# Shaping an antibody against ribosomal protein uS7c

The target is uS7c (rps7), a small ribosomal subunit protein from Euglena longa. The site in question spans several helices and nearby loops, where leucines sit among charged and polar side chains.

Target sequence: MSTRKLQKRKILPNDSIYNSLLVSQTINKILSKGKKNIARYIFYKSMQNIEKIKNENPLDIFKKAVDNATPSIELRTQKRKKGQISKISIKTKLERRNKIALKFIINSAKKRSEKNIIQKLQGEILDAYNNTGAAVQKKEEIEKSKSPVNNNKKFISKNKKSKNKKQKKRLKRKKNIY

The binder is an antibody Fv, made of heavy and light variable domains.

Starting sequences: VH: QITLKESGPTLVKPTQTLTLTCTVSGFSLSSYYVHWIRQPPGKALEWLGVIYYSGSTDYNAAFMSRLTITKDNSKNQVVLTMNNMDPVDTATYYCARDGYDLRGYYFDYWGQGTLVTVSS VL: DIQMTQSPSSLSASVGDRVTITCKASQDISNYVAWYQQKPGKAPKLLIYAASSLQSGVPDRFSGSGYGTDFTFTISSLQPEDIATYFCQQYDNLPYTFGQGTKLEIK

Folding the sequences together gives this model.
Amino acid sequence: MSTRKLQKRKILPNDSIYNSLLVSQTINKILSKGKKNIARYIFYKSMQNIEKIKNENPLDIFKKAVDNATPSIELRTQKRKKGQISKISIKTKLERRNKIALKFIINSAKKRSEKNIIQKLQGEILDAYNNTGAAVQKKEEIEKSKSPVNNNKKFISKNKKSKNKKQKKRLKRKKNIY
Amino acid sequence: QITLKESGPTLVKPTQTLTLTCTVSGFSLSSYYVHWIRQPPGKALEWLGVIYYSGSTDYNAAFMSRLTITKDNSKNQVVLTMNNMDPVDTATYYCARDGYDLRGYYFDYWGQGTLVTVSS
Amino acid sequence: DIQMTQSPSSLSASVGDRVTITCKASQDISNYVAWYQQKPGKAPKLLIYAASSLQSGVPDRFSGSGYGTDFTFTISSLQPEDIATYFCQQYDNLPYTFGQGTKLEIK
């Protein structure tokens, strides 16, 4: 019965490996309900692969990636009378910052070209850690939209090539020839 | 001074469980990873596994059903447990620190090794 | 698993000789190769990492080269203290794997 799932989601415990609420929130957002064991495997394997690539604590890498993808403002759809819709800028509250950044990272990872979701997520986290990639680009687009209402931004078209540059940087880093 | 030292039994009977402890000094287990590697007499080195900062592990698939690596950061210890020992597991067992290079893992400091003989 | 095929398996040379040992990887491993020296009854000692980078404190008569699948380790002028077994290691992919070694003898 679905009632049991709602009760568990109301009180979200820290994850068992990193003891982190952020990690628990991330695992919950990777896949649809009922597939949490698969989501755990995807996330922990991505973190393990990141640890192999970097000689750093992968939780610290992930936290920095999330911070880099967290906007200080967000655009909210505001419904007006007569069914009109408008967008306003509001400051990002602490409780919403992780949700927004996690959405950017996970959705951007899904659109990547790597062979499987583990490599896609790993790549997006590493790009965001380096303050690059599609998730950070989404964050930067939001931050350039600093108008309360009706502000036209031509922000998006300037960054459509950045993904290819970031992949090239990742390949170049892997081929580092000291 | 960076050191690693393996300790534990030198003789184990077939089917028994081997437990080896690597005690480190001169570096932090929160900054470097420790690997277990073995060398059967007259044979090539075999990588067994690693424990990461988080406590997650990677194991060589050939041994993963029998292998557990754990650590205690407060005691500067990394522990190898290997179940169901067999005479073919007779080897010198080493713990080793990963290197500085972030592109992967090579082993810049090694323990002296401990020979473990598996026989009845 | 990535195989590291090392040759020769043993080698005898005179003091002052140039010694060359090779490793071939079963797939492209970029420059993720390390070379070790192991004296009898002792733990391995790292000499070379990243195919060609000399570890601190290692004499400059030791060198390495290669990229992709073919790697070379060289001692430019063999010294008596260089009696040991030498082996390569790949660290591009798990499990990390080692060559079988080259036993180097003097004279």
């Amino acid at each position: 019965m679905s009632t049991r799932k709602l009760q568990k989601r109301k009180i979200l415990p820290n994850d068992s490996i990193y003891n982190s609420l952020l990690v628990s929130q991330t695992i919950n957002k990777i896949l649809s309900k009922g597939k949490k064991n698969i989501a755990r495997y995807i996330f922990y394997k991505s973190m393990q692969n990141i640890e192999k690539i970097k000689n750093e604590n992968p939780l610290d890498i992930f936290k920095k990636a999330v911070d880099n993808a967290t906007p200080s403002i967000e655009l909210r759809t505001q419904k007006r009378k007569k069914g009109q819709i408008s967008k306003i800028s509001i400051k990002t509250k602490l409780e919403r910052r992780n949700k927004i950044a996690l959405k950017f990272i996970i959705n951007s990872a899904k659109k990547r070209s790597e062979k499987n979701i583990i490599q896609k997520l790993q790549g997006e986290i590493l790009d965001a850690y380096n303050n690059t990639g599609a998730a950070v680009q989404k964050k930067e687009e939001i931050e350039k939209s600093k108008s309360p209402v009706n502000n036209n931004k031509k922000f998006i078209s300037k960054n459509k090539k950045s993904k290819n540059k970031k992949q090239k940087k990742r390949l170049k880093r892997k081929k580092n020839i000291y | 001074q960076i050191t690693l030292k393996e300790s534990g039994p030198t003789l184990v009977k077939p089917t028994q469980t081997l437990t080896l402890t690597c005690t480190v000094s001169g570096f932090s287990l929160s900054s470097y990873y420790v690997h277990w590697i073995r060398q059967p007499p007259g044979k090539a080195l075999e990588w067994l596994g690693v424990i990461y900062y988080s406590g997650s592990t990677d194991y060589n698939a050939a041994f993963m059903s029998r292998l557990t690596i754990t650590k205690d950061n407060s005691k500067n210890q990394v522990v190898l447990t290997m179940n169901n020992m067999d005479p073919v597991d007779t080897a010198t067992y080493y713990c080793a620190r990963d290197g500085y290079d972030l592109r992967g893992y090579y082993f810049d400091y090694w323990g002296q090794g401990t020979l473990v003989t598996v026989s009845s | 698993d990535i195989q590291m095929t090392q040759s020769p398996s043993s080698l005898s040379a005179s003091v002052g000789d140039r010694v060359t040992i090779t490793c071939k990887a079963s797939q492209d491993i970029s420059n993720y190769v390390a070379w070790y020296q192991q004296k009898p009854g002792k733990a391995p000692k790292l000499l070379i990492y990243a195919a060609s980078s000399l570890q601190s404190g290692v004499p400059d008569r030791f060198s390495g080269s290669g990229y992709g699948t073919d790697f070379t380790f060289t001692i430019s002028s063999l010294q008596p203290e260089d009696i040991a077994t030498y082996f390569c290691q790949q660290y591009d992919n798990l499990p990390y794997t080692f060559g079988q070694g080259t036993k180097l003898e003097i004279k």

Residues are numbered sequentially along each chain, and binder residues are marked heavy or light. All structures and outcomes here are computed predictions about the interface, untested by experiment.

## Round 1: Heavy G99Y and F107M

Problem: The starting design has no reliable pose on the target, so its contacts are unknown. What do heavy G99Y and F107M do in CDR-H3, the third heavy-chain binding loop?

Solution: The prediction is unchanged. No clear pose emerges, and the start remains the working design.

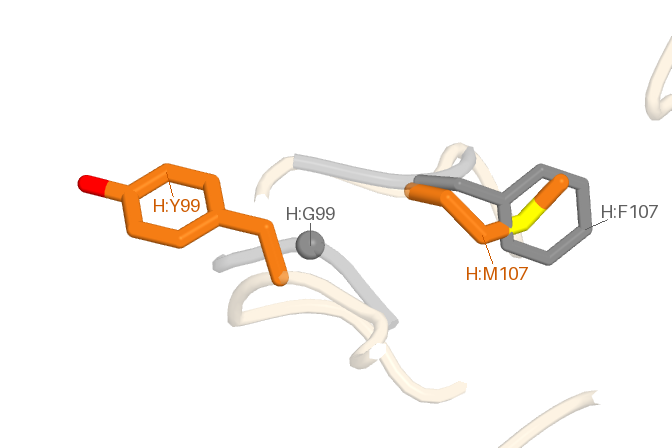
Heavy G99Y and F107M, with no target residue near enough to draw; close-ups show old side chains in gray, new ones in orange and target residues in blue. Here and below, any dashes link polar atoms that lie close in one sampled model; the discussion ignores those that don't recur across predictions.

## Round 2: Heavy G99Y and R103Y

Problem: What if heavy G99Y comes with heavy R103Y, which trades a positive charge for an aromatic ring?

Solution: There is neither a predicted gain nor a loss. Placement stays uncertain, and the pair is dropped.

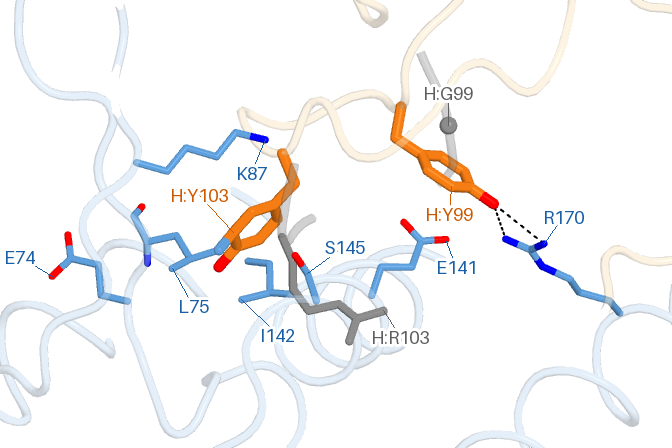
Heavy R103Y and G99Y, with target residues including E74, L75 and E141.

## Round 3: Heavy D98G and G99Y

Problem: Does removing an acid through heavy D98G, next to heavy G99Y, matter?

Solution: The prediction is just as poor, with no dependable contacts, so the start stays.

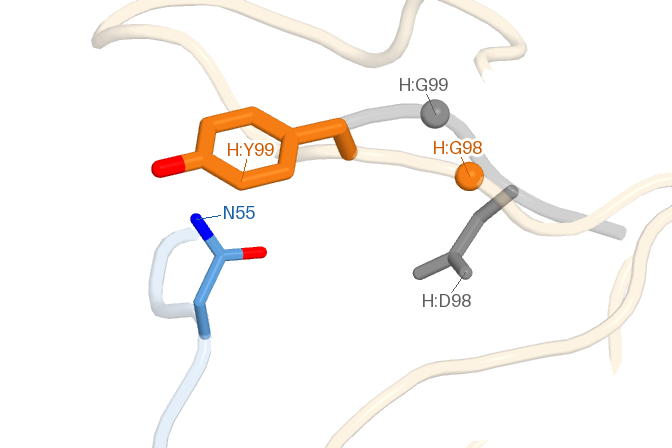
Heavy D98G and G99Y, with target N55.

## Round 4: Heavy G99Y and L102F

Problem: How does heavy G99Y fare with heavy L102F, which puts a flat ring in the middle of CDR-H3?

Solution: Again there is no predicted change and no settled pose. Neither mutation is kept.

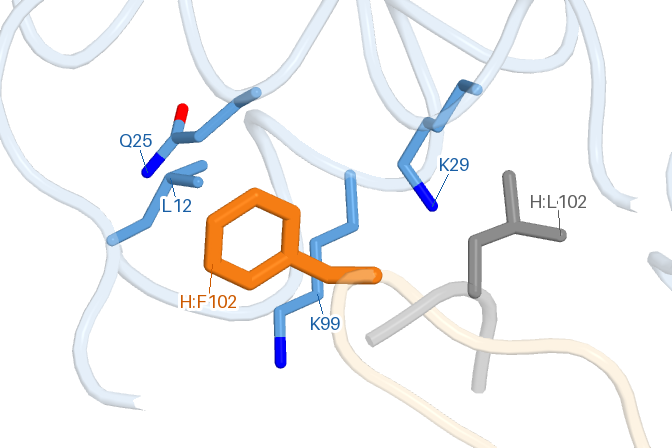
Heavy L102F, with target L12, Q25, K29 and K99.

## Round 5: Heavy G99Y, L102F and G104S

Problem: Still without contacts to go on, what happens when heavy G104S joins heavy G99Y and L102F?

Solution: A large predicted gain makes this the working design. Heavy F102 nestles against target L21, L22, Q25, E95, N98 and K99, where leucines and the carbon stems of polar side chains plausibly suit its ring. Heavy Y99 grazes target K63.

Heavy S104 has no lasting contact, yet it is the only difference from round 4. Serine is less flexible than glycine, so it may steady the loop in this background.

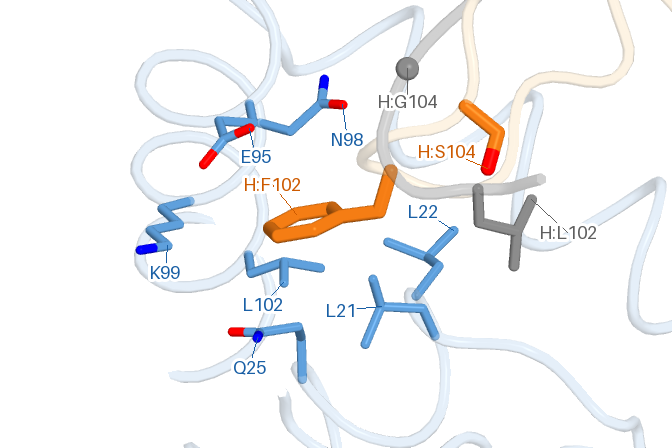
Heavy L102F and G104S, with target residues including L21, L22, Q25 and N98.

## Round 6: Heavy F102L, S104G and Y106S

Problem: Heavy F102 rests on the target's L21 and L22 patch, while heavy S104 and Y106 make no persistent contact. What follows from heavy F102L, S104G and Y106S?

Solution: The result is a large predicted loss, and the variant is discarded. Its pose is unreliable, probably because two of round 5's mutations are undone, though heavy Y106S may contribute.

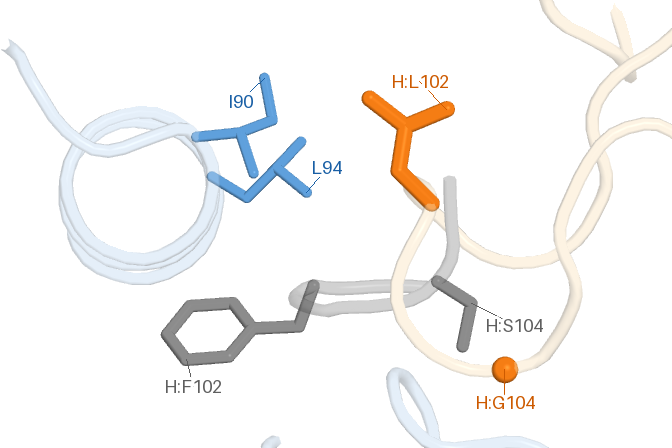
Heavy F102L and S104G, with target I90 and L94.

## Round 7: Heavy F102L and S104G, light N93D

Problem: Light N93, in CDR-L3, lies against target K93. What does light N93D do alongside heavy F102L and S104G?

Solution: Another large predicted loss leaves the working design in place. An aspartate could pair with that lysine, but there is no trustworthy pose to show it.

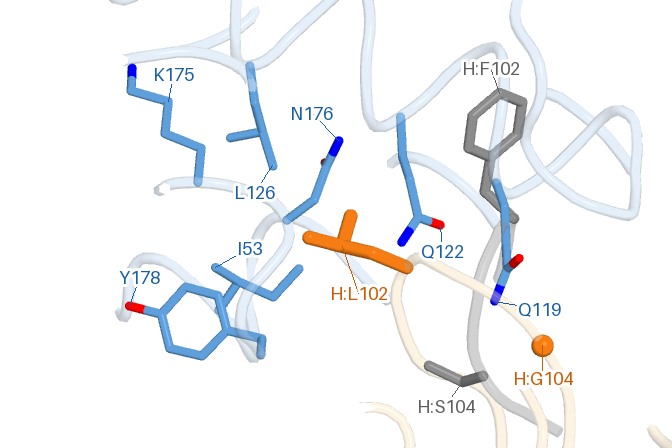
Heavy F102L and S104G, with target residues including I53, Q119 and Q122.

## Round 8: Heavy D101I, light S30Y

Problem: Heavy D101 hydrogen bonds to target S20 and the backbone of L21 and L22, and light S30, in CDR-L1, touches target R9. How do heavy D101I and light S30Y fare?

Solution: They bring a large predicted loss and are dropped. Isoleucine's side chain cannot make those hydrogen bonds, which may explain why the pose becomes uncertain, but the bulky tyrosine could share the blame.

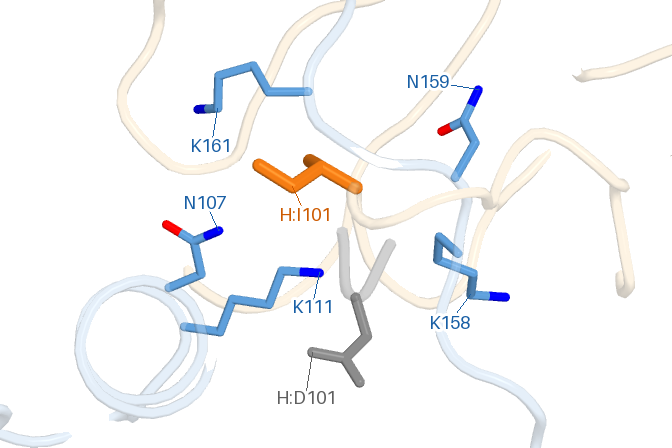
Heavy D101I, with target residues including N107, K111 and K158.

## Round 9: Heavy F102Y and S104G

Problem: Heavy F102Y adds a hydroxyl to the ring on the leucine patch. What is its effect together with heavy S104G?

Solution: The predicted loss is large, with no clear pose, and the pair is rejected. The hydroxyl may be costly to bury, or glycine may loosen the loop.

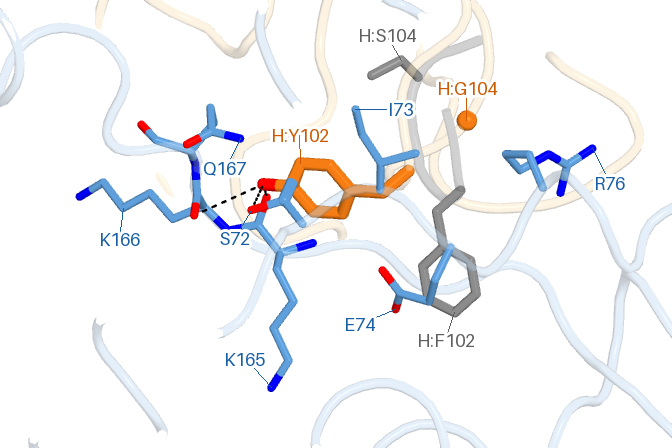
Heavy F102Y and S104G, with target residues including S72, I73 and E74.

## Round 10: Heavy F102L and S104G, light Y96W

Problem: Light Y96, in CDR-L3, has no consistent target contact. What if light Y96W accompanies heavy F102L and S104G?

Solution: This too is a large predicted loss and is set aside. The pose is unreliable, as in rounds 6 and 7, making the shared heavy reversions the likeliest cause.

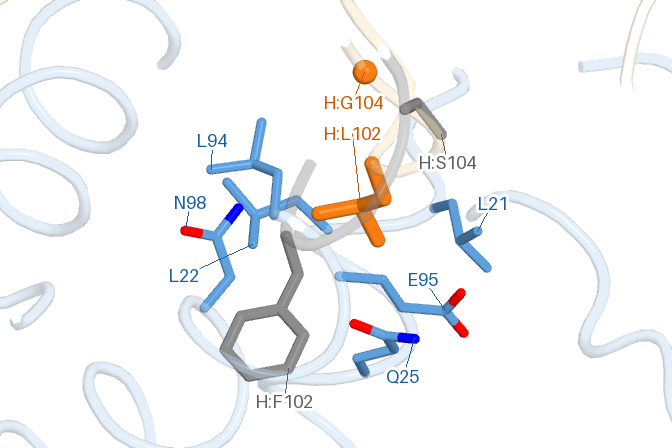
Heavy F102L and S104G, with target residues including L21, L22 and E95.

## Round 11: Heavy Y106G, F107M and Y109V

Problem: Heavy Y106, F107 and Y109, late in CDR-H3, have no steady hold on the target. What comes of removing their rings with heavy Y106G, F107M and Y109V?

Solution: All three enter the working design with a large predicted gain. The new residues make no lasting contact either, but heavy D101 gains a salt bridge to target K63, and light Y32 a hydrogen bond to target E95. Less bulk may let the loop settle differently, though no single mutation can be credited.

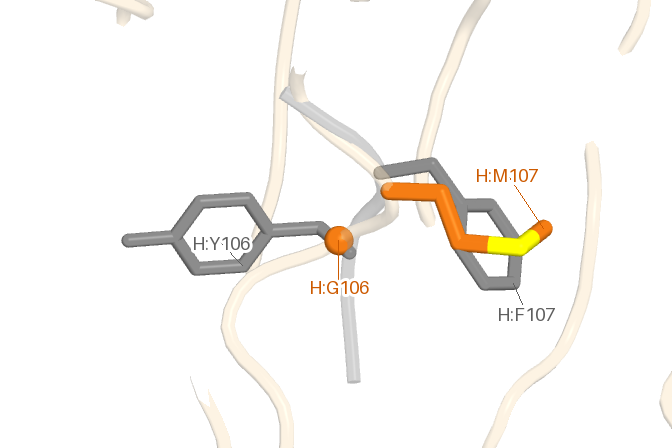
Heavy Y106G and F107M, with no target residue near enough to draw.

## Round 12: Heavy S104G and Y105W

Problem: Heavy Y105 only brushes target L21, and heavy S104 has no regular target partner. How does the design respond to heavy S104G and Y105W?

Solution: It suffers a large predicted loss, so neither is kept. No dependable pose remains, perhaps because of extra flexibility, the larger ring, or both.

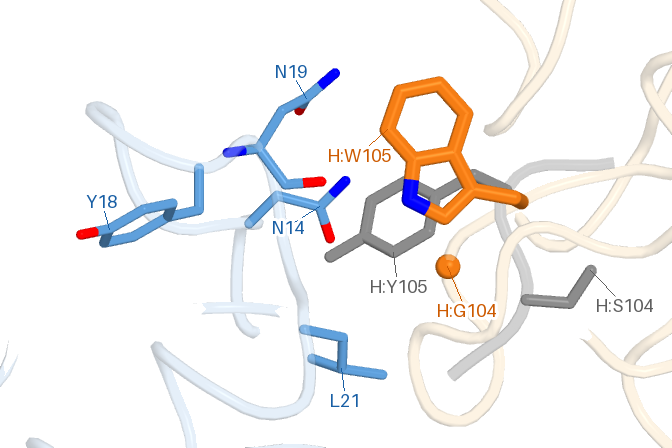
Heavy Y105W and S104G, with target N14, Y18, N19 and L21.

## Round 13: Heavy S30T and S104G, light L94F

Problem: Heavy S30, in CDR-H1, skims target D60, while heavy S104 and light L94 lack stable contacts. What do heavy S30T, heavy S104G and light L94F change?

Solution: The prediction is about level, and the working design stays. Heavy T30 still skims target D60, and light F94 now meets target L94. Heavy R103 reaches target I11 and forms a salt bridge with E95, and light N31 touches target R9, but light Y32 loses its bond to target E95.

Glycine at heavy 104 is tolerated here, possibly because the new hydrophobic contact compensates.

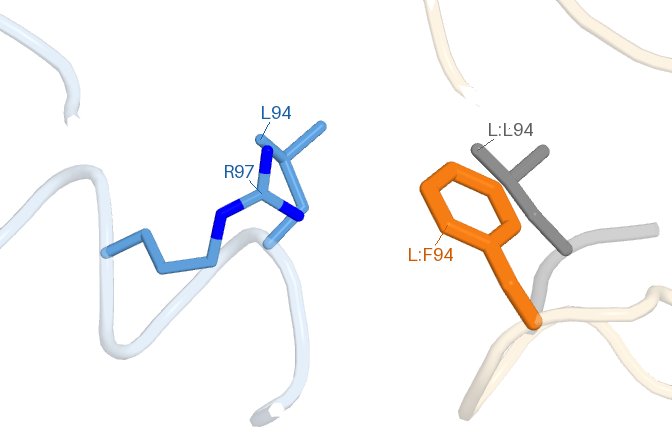
Light L94F, with target L94 and R97.

## Round 14: Heavy S104G and G106A

Problem: Neither heavy S104 nor G106 steadily touches the target. Does moving the glycine, through heavy S104G and G106A, make a difference?

Solution: It causes a large predicted loss and is not carried forward. The pose becomes uncertain, which direct contacts do not explain; loop shape may be responsible.

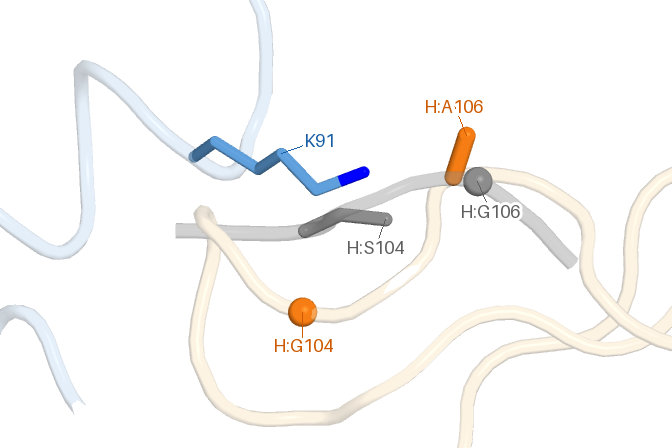
Heavy G106A and S104G, with target K91.

## Round 15: Heavy G55D, S56R and S104G, light L94F

Problem: Heavy G55 and S56, in CDR-H2, lack stable target contacts, as do heavy S104 and light L94. What happens with heavy G55D, S56R and S104G plus light L94F?

Solution: A slight predicted gain carries all four forward. Heavy R56 hydrogen bonds to the backbone of target D67 and T70 and forms a salt bridge with E143, although it sits near the like charge of K139. Light F94 again meets target L94, while heavy D55 and G104 make no lasting contact.

Heavy Y52 replaces heavy S54 against target D67, and heavy Y100 loses a hydrogen bond to target N98. Such trades may explain why the group's gain is small.

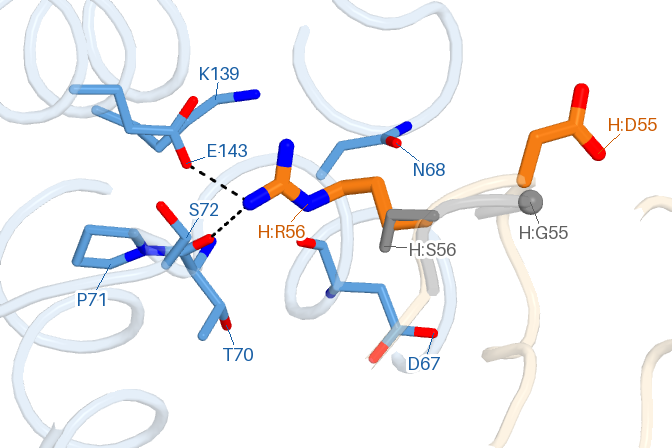
Heavy S56R and G55D, with target residues including D67, T70, K139 and E143.

## The resulting design

Round 15 gives the best design overall, with a confidently modelled interface and a large predicted gain over the start. It carries heavy G55D, S56R, G99Y, L102F, Y106G, F107M and Y109V, plus light L94F.

Final sequences: VH: QITLKESGPTLVKPTQTLTLTCTVSGFSLSSYYVHWIRQPPGKALEWLGVIYYSDRTDYNAAFMSRLTITKDNSKNQVVLTMNNMDPVDTATYYCARDYYDFRGYGMDVWGQGTLVTVSS VL: DIQMTQSPSSLSASVGDRVTITCKASQDISNYVAWYQQKPGKAPKLLIYAASSLQSGVPDRFSGSGYGTDFTFTISSLQPEDIATYFCQQYDNFPYTFGQGTKLEIK

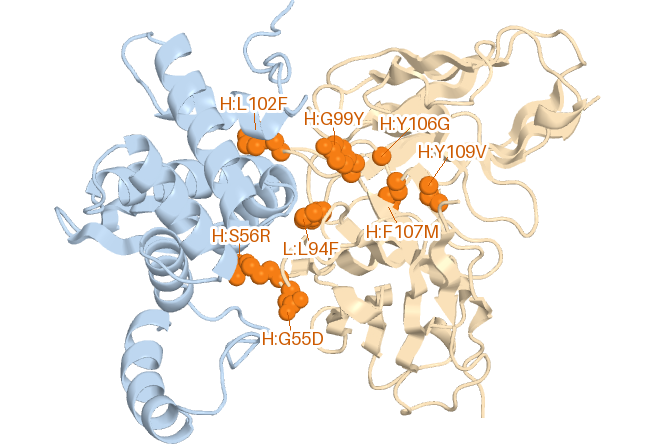
The whole final complex, with the target pale blue, the binder pale orange and side chains that differ from the start as orange spheres.

## What this target wants

The predictions favor a phenylalanine at heavy 102 against target L21 and L22, beside an aspartate at heavy 101 that engages their backbone, S20 and K63. Around this core, heavy Y33, Y52 and Y53 gather at target D67. Acids answer the target's bases: heavy D58 pairs with K91 and R97, and light D92 with K93. Arginine at heavy 56 and phenylalanine at light 94 add contacts, though their individual worth is untested.

The predictions also favor smaller, nonaromatic residues at heavy 106, 107 and 109, taken as a set. They disfavor every tested combination that replaces heavy D101 or F102. Glycine at heavy 104 calls for caution, since it fares well only in variants that also carry light F94 among other mutations.